# Mutational analysis of a nanobody interface with a Bacillus group-specific protein

The nanobody covered a largely helical surface of the group-specific protein from Bacillus, where methionine, isoleucine and phenylalanine side chains lay among serines and charged residues. All structures and binding outcomes described here were predicted by computation, and none was measured experimentally.

Target sequence: MTTPQELRALADDKKKMEGDIFASSMIKEIEIEMIEKANAGNYELKIQANSGLNRDNWLTEPHLYNALISKLKNSGFEISHSDDMRDGTYMIIKW

Starting nanobody sequence: ELQLVESGGGLVQAGGSLTVSCAASGRSISTFTLGWSRQAPGKERELVAVILLDGETFYADTVKGRFTISRDNAKNTLYLQMNSLKPEDTAMYYCAAWKSVHGGKEYWGQGTQVTVSG

This is the structural model for those sequences.
């Protein structure tokens, strides 16, 4: 008989895999942009955390957000957020 | 606009192998994360394999060791090599392309059917 604890563990494993894929893909994508910013003499990158066509906001998805932030902070980046009433929420990565 | 078209599906005996392909047009796939998902009748769509911009891969536990995802950016094509096929691998297989930054649009193909008979 599968227990509630075993069911919860299965769901947690799926969320962890989704978070790992998201964070790893996100890091590779933004590294390109961060290098461009650094080459232009900038010390930060702003990323708009909107949902695009589906209105998903990964900033409000803890398993995605925490996986990404953990990798960035472990690499030594400073992370903050900015709300703009016209443009929405930004994640700011500083170096 | 990026368009994705799967091909290579068919009927295969259990234990057999099959390669499905995904041809992209309209844009280069080189900056996209690419993946394969599958959906069996009456089940939710399941992520099967993912390949990142630099070639790093991820696999669902159910296919690990049997399936290999690869990309050929020069041919603008994504592949899934499926070995040691089982009846439970029977599904419609979809390729997808997306970017995680900026919440961009996901692009999906129409699917190719893979049927594994025991």
């Amino acid at each position: 008989m599968t227990t509630p604890q075993e069911l919860r563990a299965l769901a947690d494993d799926k969320k962890k895999m989704e978070g790992d894929i998201f964070a790893s893909s996100m890091i590779k994508e933004i590294e390109i942009e961060m290098i461009e910013k650094a080459n232009a003499g900038n010390y930060e990158l702003k990323i708009q955390a909107n949902s695009g066509l589906n209105r998903d906001n990964w900033l409000t998805e803890p398993h995605l957000y925490n996986a990404l932030i953990s990798k960035l902070k472990n690499s030594g980046f400073e992370i903050s957020h900015s709300d703009d009433m016209r443009d929405g929420t930004y994640m700011i990565i500083k170096w | 606009e990026l368009q994705l078209v799967e091909s290579g599906g068919g009927l295969v005996q259990a234990g057999g192998s099959l390669t499905v392909s995904c041809a992209a047009s309209g844009r280069s796939i080189s900056t996209f994360t690419l993946g394969w998902s599958r959906q069996a009748p009456g089940k939710e769509r399941e992520l099967v394999a993912v390949i990142l911009l630099d070639g790093e891969t991820f696999y669902a536990d159910t296919v690990k060791g049997r399936f290999t995802i690869s990309r050929d950016n020069a041919k603008n094509t994504l592949y899934l090599q499926m070995n040691s096929l089982k009846p439970e691998d029977t599904a419609m297989y979809y390729c997808a392309a997306w970017k995680s930054v900026h919440g961009g649009k996901e692009y999906w193909g129409q699917g190719t059917q893979v049927t594994v008979s025991g």

Numbering is sequential along each chain rather than by an antibody scheme, and residues belong to the nanobody unless assigned to the target. Initially, CDR2 lay against target Ile21, Ser24, Ser25 and Lys28, while CDR3 reached target residues including Phe22, Met26, Glu29 and Glu33. Each variant was made from, and compared with, the working design, meaning the best design up to that point.

## 1. p.Gly103Gln

The CDR3 mutation p.Gly103Gln was computed to be unfavorable and was not retained. Gly103 had no stable target contact, and the variant could not be placed reliably, so contacts did not explain the result.

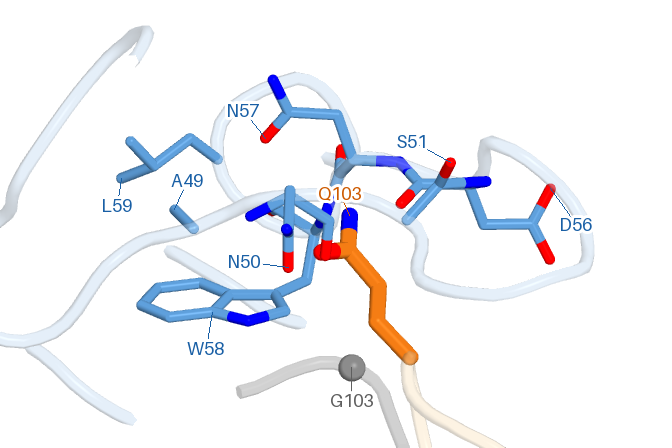
Overlay of p.Gly103Gln on the earlier pose near target Asn50, Ser51 and Asp56, with the old residue gray, the new orange and target residues blue. Throughout, dashed lines are the polar contacts of just the one model drawn; only those that persist from model to model count as bonds in the text.

## 2. p.Thr33His

With p.Thr33His in CDR1, the modelled interface improved. Threonine had only grazed target Ser25 and Glu29, whereas histidine packed against both and hydrogen-bonded to the glutamate and to the serine backbone. Its larger, polar ring apparently spanned a gap that threonine could not. His33 entered the working design.

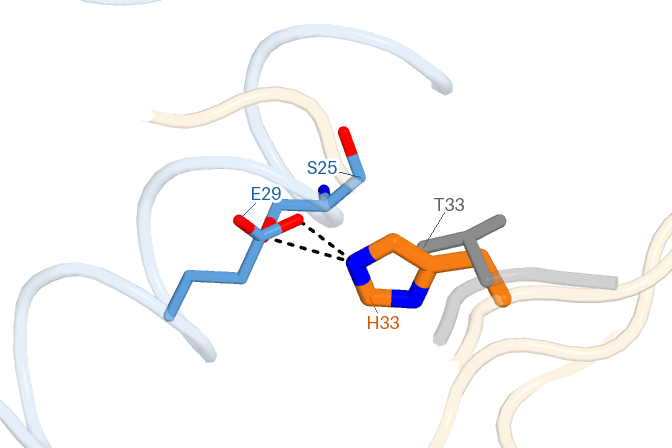
The p.Thr33His site beside target Ser25 and Glu29.

## 3. p.Asp54Asn

The p.Asp54Asn variant was predicted to bind far worse and was discarded. Asp54 in CDR2 had rested against target Lys28 in a salt bridge, and no dependable arrangement emerged with asparagine. Because the amide is similar in size but neutral, loss of charge was the likely cause.

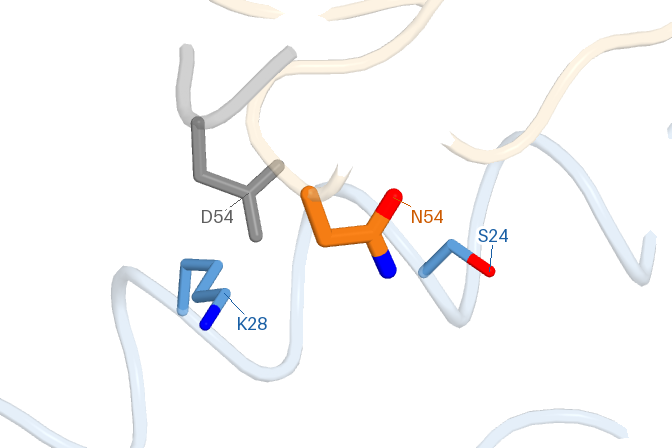
The p.Asp54Asn site with target Ser24 and Lys28.

## 4. p.Ser100Asn/p.Glu106His

The CDR3 pair p.Ser100Asn/p.Glu106His greatly underperformed in silico and was dropped. Ser100 had contacted target Phe22 and Met26, hydrogen-bonding to target Ser25 and, through its backbone, to target Glu29. Replacing Glu106 removed a negative charge near target Asp56, which might have been expected to help. The variant's placement was uncertain, however, and neither mutation could be blamed individually.

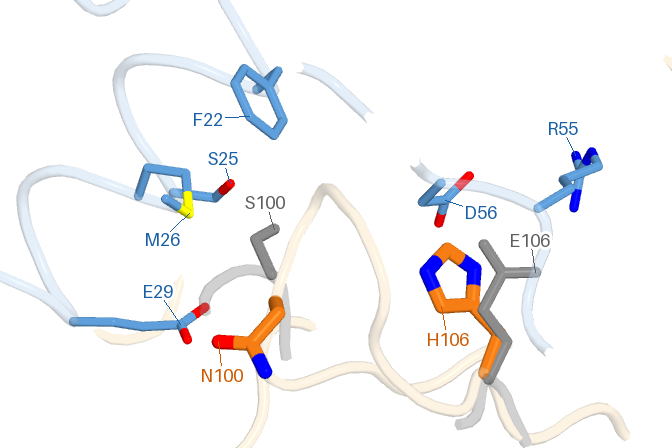
Overlay of p.Ser100Asn/p.Glu106His on the earlier pose, with target Phe22, Ser25, Met26 and Asp56.

## 5. p.Glu56Asp/p.His102Arg

After p.Glu56Asp/p.His102Arg, the modelled interface deteriorated, leaving the working design unchanged. In CDR2, the shorter Asp56 kept the salt bridge to target Lys28 but lost the packing. In CDR3, Arg102 exchanged hydrogen bonds with target Glu33 and Ser51 for salt bridges to target Glu29 and Glu33 and contact with target Met26. The nanobody shifted and His33 lost its hydrogen bonds, a cost that may have outweighed the new charge pairing.

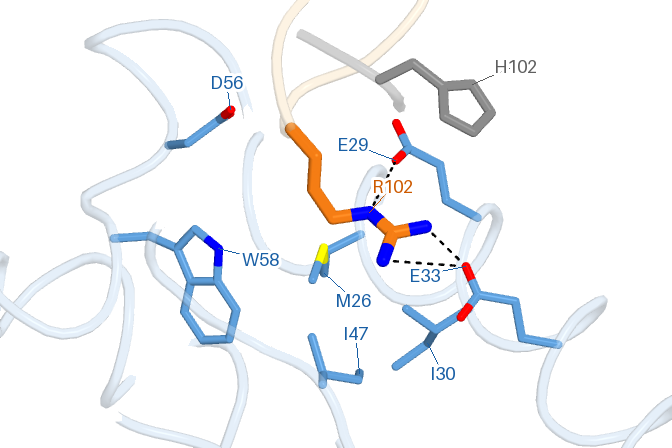
The p.His102Arg site near target Met26, Glu29 and Glu33, with the old nanobody laid onto the new pose.

## 6. p.Gly103Leu/p.Gly104Lys

The p.Gly103Leu/p.Gly104Lys variant was predicted to bind worse and was set aside. In the working design, both CDR3 glycines formed backbone hydrogen bonds to target Asn54. Leu103 instead lay against target Glu18 and Ile21, while Lys104 found no lasting partner. The nanobody moved, bringing framework Leu47 against target Met17 but again breaking the His33 hydrogen bonds. The glycines may have permitted a loop shape that larger residues disfavored.

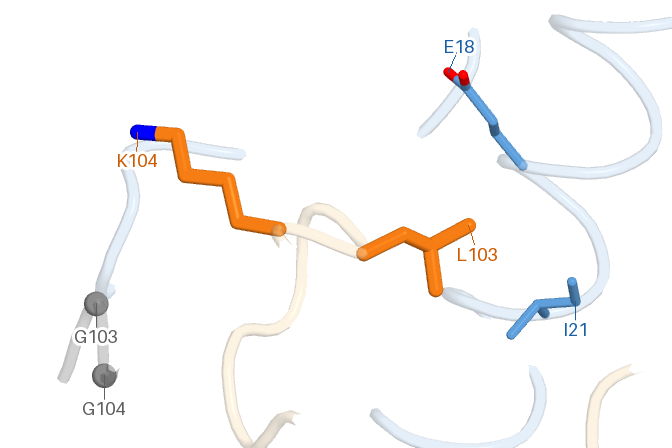
The p.Gly103Leu/p.Gly104Lys sites near target Glu18 and Ile21, with the old nanobody laid onto the new pose.

## 7. p.Val101Leu/p.His102Arg

The combination p.Val101Leu/p.His102Arg was computed to be strongly unfavorable and was not kept. Val101 in CDR3 had contacted target Met26 and Glu29, with a backbone hydrogen bond to the latter. In a displaced pose, Leu101 met target Phe22 instead. Arg102 again paired with target Glu29 and Glu33 while His33 lost its hydrogen bonds, suggesting that these arrangements competed.

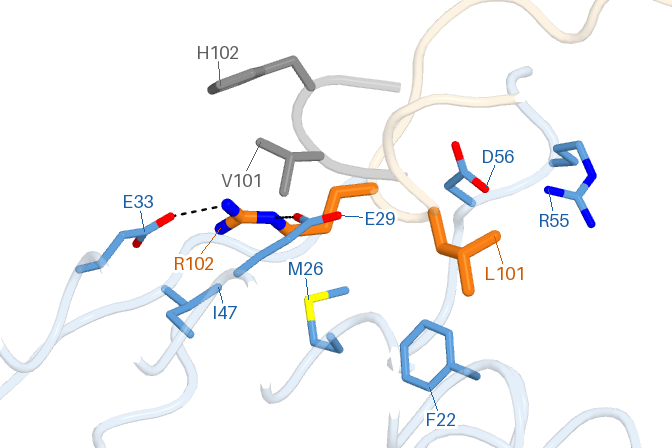
The p.Val101Leu/p.His102Arg sites near target Phe22, Glu29 and Glu33, with the old nanobody laid onto the new pose.

## 8. p.Val101Leu

Alone, p.Val101Leu underperformed severely in silico, so valine stayed. No credible pose replaced the one in which Val101 met target Met26 and Glu29. Leucine was thus detrimental in this background even without Arg102, perhaps because the surrounding loop did not accommodate its longer side chain.

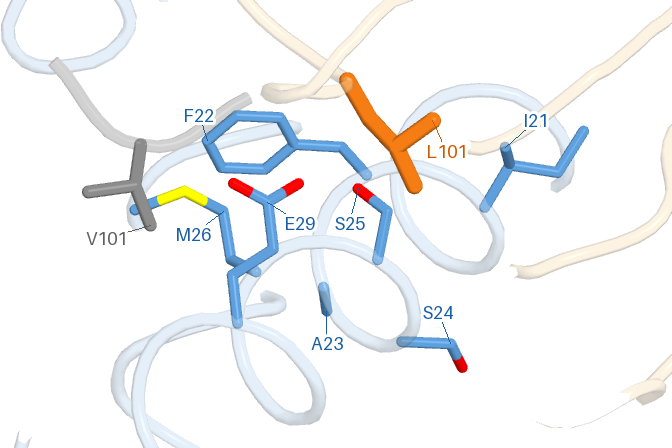
Overlay of p.Val101Leu on the earlier pose near target Phe22, Met26 and Glu29.

## 9. p.His33Lys/p.Ser100Tyr

With p.His33Lys/p.Ser100Tyr, the nanobody was predicted to bind far worse, and both mutations were discarded. His33 and Ser100 had each engaged target Ser25 and Glu29, and the new contacts could not be established. Flexible lysine may have failed to reproduce the ring's bonding geometry, or tyrosine may have crowded the helix.

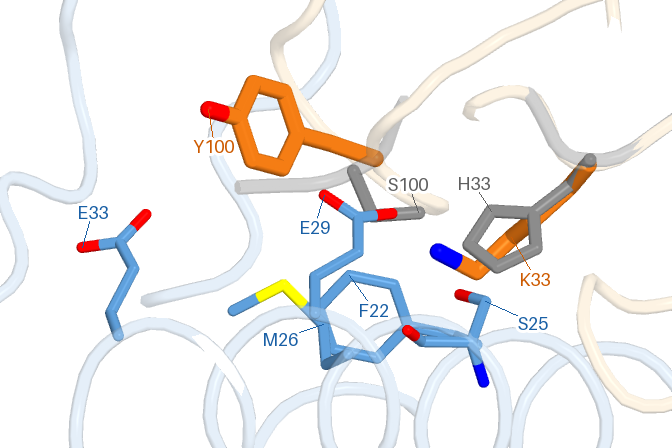
Overlay of p.His33Lys/p.Ser100Tyr on the earlier pose near target Phe22, Ser25, Met26 and Glu29.

## 10. p.Ser100Pro

The mutation p.Ser100Pro was computed to be highly unfavorable and was rejected. Proline lacks serine's hydroxyl and backbone NH, so it could have disrupted the hydrogen bonds to target Ser25 and Glu29, besides constraining CDR3. Without a trustworthy pose, this remained an inference.

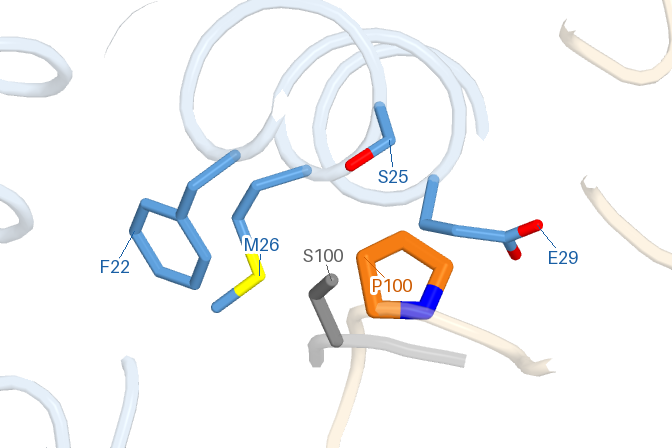
The p.Ser100Pro site with target Phe22, Ser25, Met26 and Glu29.

## 11. p.His33Arg

On introducing p.His33Arg, the modelled interface deteriorated sharply, and histidine was retained. The variant had no well-defined position on the target. Although arginine could in principle pair with target Glu29, positive charge seemed no substitute for a compact ring that also bonded to the backbone of target Ser25.

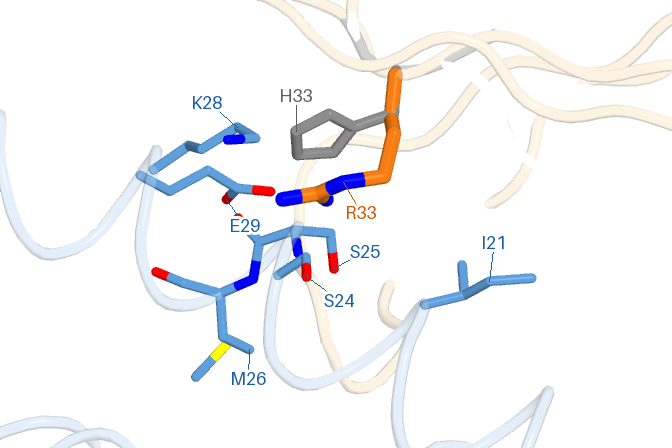
Overlay of p.His33Arg on the earlier pose near target Ser25, Lys28 and Glu29.

## 12. p.Tyr59Leu/p.His102Lys

The p.Tyr59Leu/p.His102Lys variant was predicted to bind about as well as the working design and did not replace it. Position 59 in CDR2 only brushed target Met17 with either side chain. Lys102 gave up the hydrogen bonds to target Glu33 and Ser51 and scarcely reached target Asn50. The contacts did not explain why this loss cost so little.

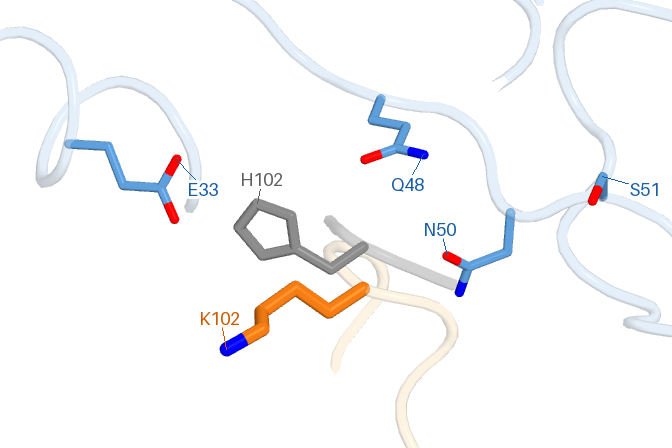
The p.His102Lys site with target Glu33, Asn50 and Ser51.

## 13. p.Tyr59Phe/p.Ser100Ile

The p.Tyr59Phe/p.Ser100Ile variant outperformed the working design in silico and replaced it. Phe59 remained marginal to target Met17. Ile100 lost serine's hydrogen bond to target Ser25 but kept the backbone bond to target Glu29, and its packing now included both residues alongside target Phe22 and Met26. This broader nonpolar coverage was a plausible source of the gain, although neither mutation was tested alone.

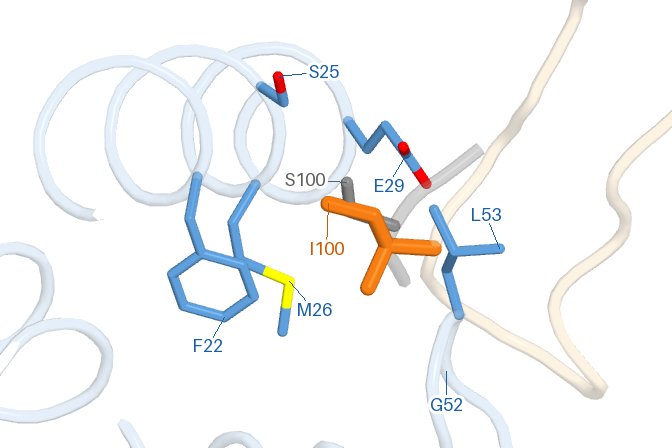
The p.Ser100Ile site with target Phe22, Ser25, Met26 and Glu29.

## 14. p.Leu52Gln/p.Asp54Tyr

The CDR2 pair p.Leu52Gln/p.Asp54Tyr was computed to be very unfavorable and was dropped. Leu52 had lain across target Ser24, Ser25 and Lys28, beside the Asp54 salt bridge. The variant could not be positioned with confidence, but losing the acid agreed with the result for p.Asp54Asn, and a polar residue at 52 may have added to the cost.

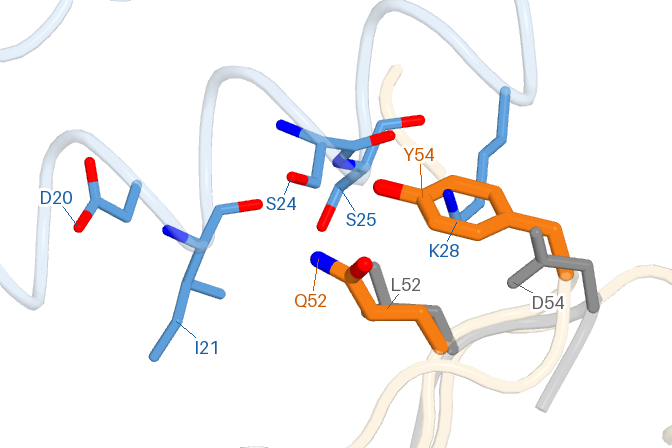
Overlay of p.Leu52Gln/p.Asp54Tyr on the earlier pose near target Ser24, Ser25 and Lys28.

## 15. p.Leu53Phe/p.Val101Leu

With p.Leu53Phe/p.Val101Leu, the modelled interface improved, and both mutations were carried forward. In CDR2, Leu53 had touched only target Lys28, whereas the phenylalanine ring also covered target Glu29 and Ile32. Leu101 preserved valine's packing and backbone hydrogen bond and additionally reached target Ile30.

Leucine had been strongly unfavorable in variant 8, before Phe53, Phe59 and Ile100 were present. The changed surroundings may have seated it differently, or Phe53 may have compensated for it, and the contributions could not be separated.

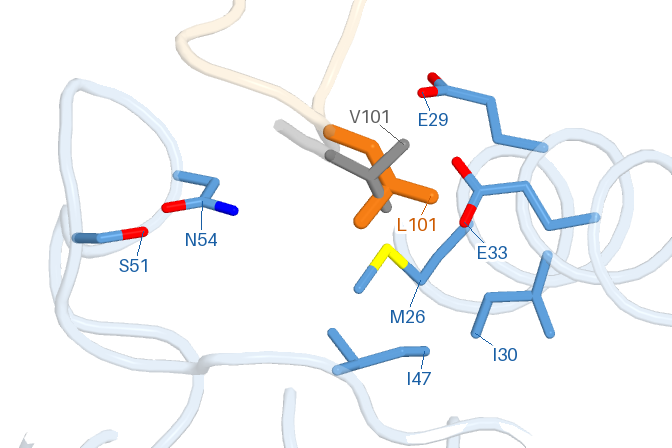
The p.Val101Leu site with target Met26, Glu29 and Ile30.

## 16. p.Phe58Thr/p.Ile100Thr

The p.Phe58Thr/p.Ile100Thr variant was predicted to bind much worse and was not adopted. Phe58 in CDR2 had spanned target Asp20, Ile21 and Ser24, of which threonine reached only the isoleucine. Thr100 kept its backbone hydrogen bond but no longer packed against target Ser25 or Glu29, and the nanobody shifted. Reduced coverage by the smaller side chains probably accounted for the decline.

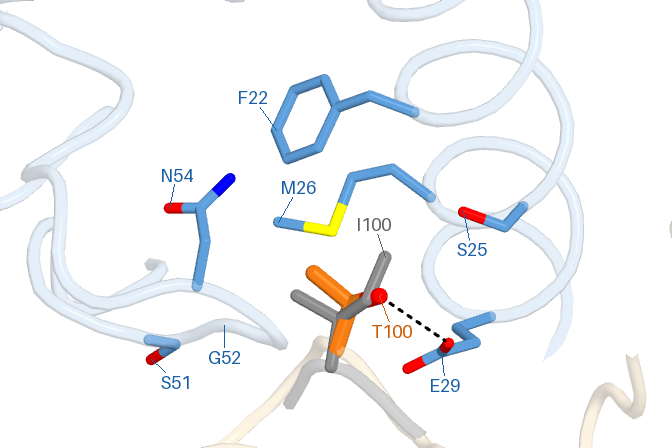
The p.Ile100Thr site with target Phe22, Ser25, Met26 and Glu29.

## 17. p.His33Gln/p.His102Val

The pair p.His33Gln/p.His102Val underperformed by a wide margin in silico and was discarded. His33 had bonded to target Ser25 and Glu29, and His102 to target Glu33. Glutamine lacks the rigid ring, and valine's side chain cannot hydrogen-bond, but no reliable structure showed which change mattered more.

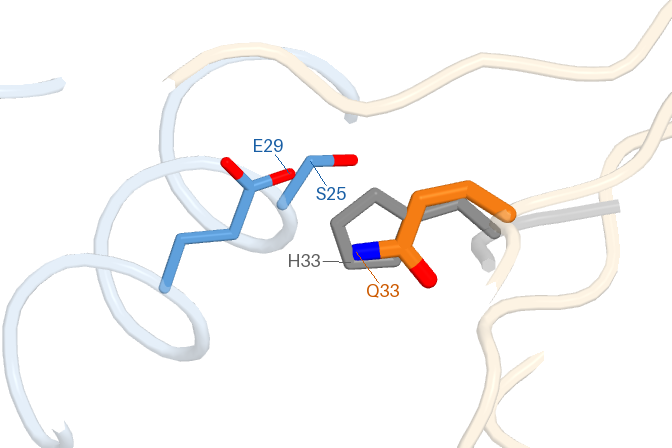
The p.His33Gln site with target Ser25 and Glu29.

## The resulting design and the target's preferences

Variant 15 was the best overall, carrying p.Thr33His/p.Leu53Phe/p.Tyr59Phe/p.Ser100Ile/p.Val101Leu. It was predicted to bind far better than the starting nanobody, with moderate confidence in the modelled interface.

Final nanobody sequence: ELQLVESGGGLVQAGGSLTVSCAASGRSISTFHLGWSRQAPGKERELVAVILFDGETFFADTVKGRFTISRDNAKNTLYLQMNSLKPEDTAMYYCAAWKILHGGKEYWGQGTQVTVSG

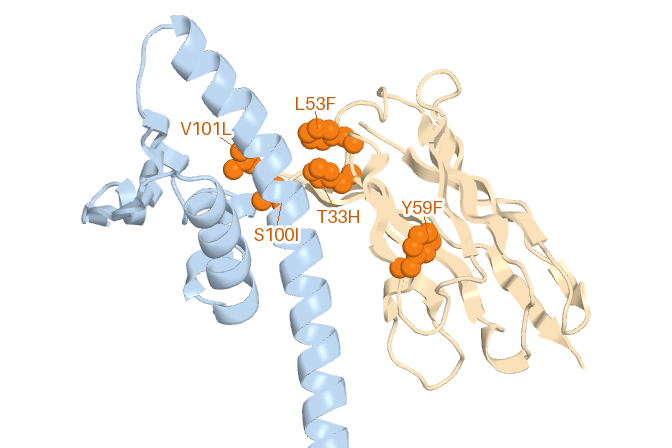
The whole final complex, with the target pale blue, the nanobody pale orange and side chains differing from the start as orange spheres.

The predictions favored broad hydrophobic coverage of the target helix, secured by well-placed polar groups. The polar contacts came chiefly from histidine at 33, facing target Ser25 and Glu29, from acids at 54 and 56, facing target Lys28, and from the backbone at 100 and 101, bonded to target Glu29. The preferred packing combined aromatic rings at 53 and 58 with aliphatic side chains at 52, 100 and 101, although leucine at 101 was favorable only in combination. Positions 59 and 102 appeared more tolerant.

The predictions argued against neutralizing Asp54, exchanging His33 for a long basic residue or placing proline at 100. Largely on evidence from paired mutations, they also disfavored smaller side chains at 58 and 100, replacement of the glycines at 103 and 104, and arginine at 102, whose new salt bridges came with the loss of the His33 hydrogen bonds.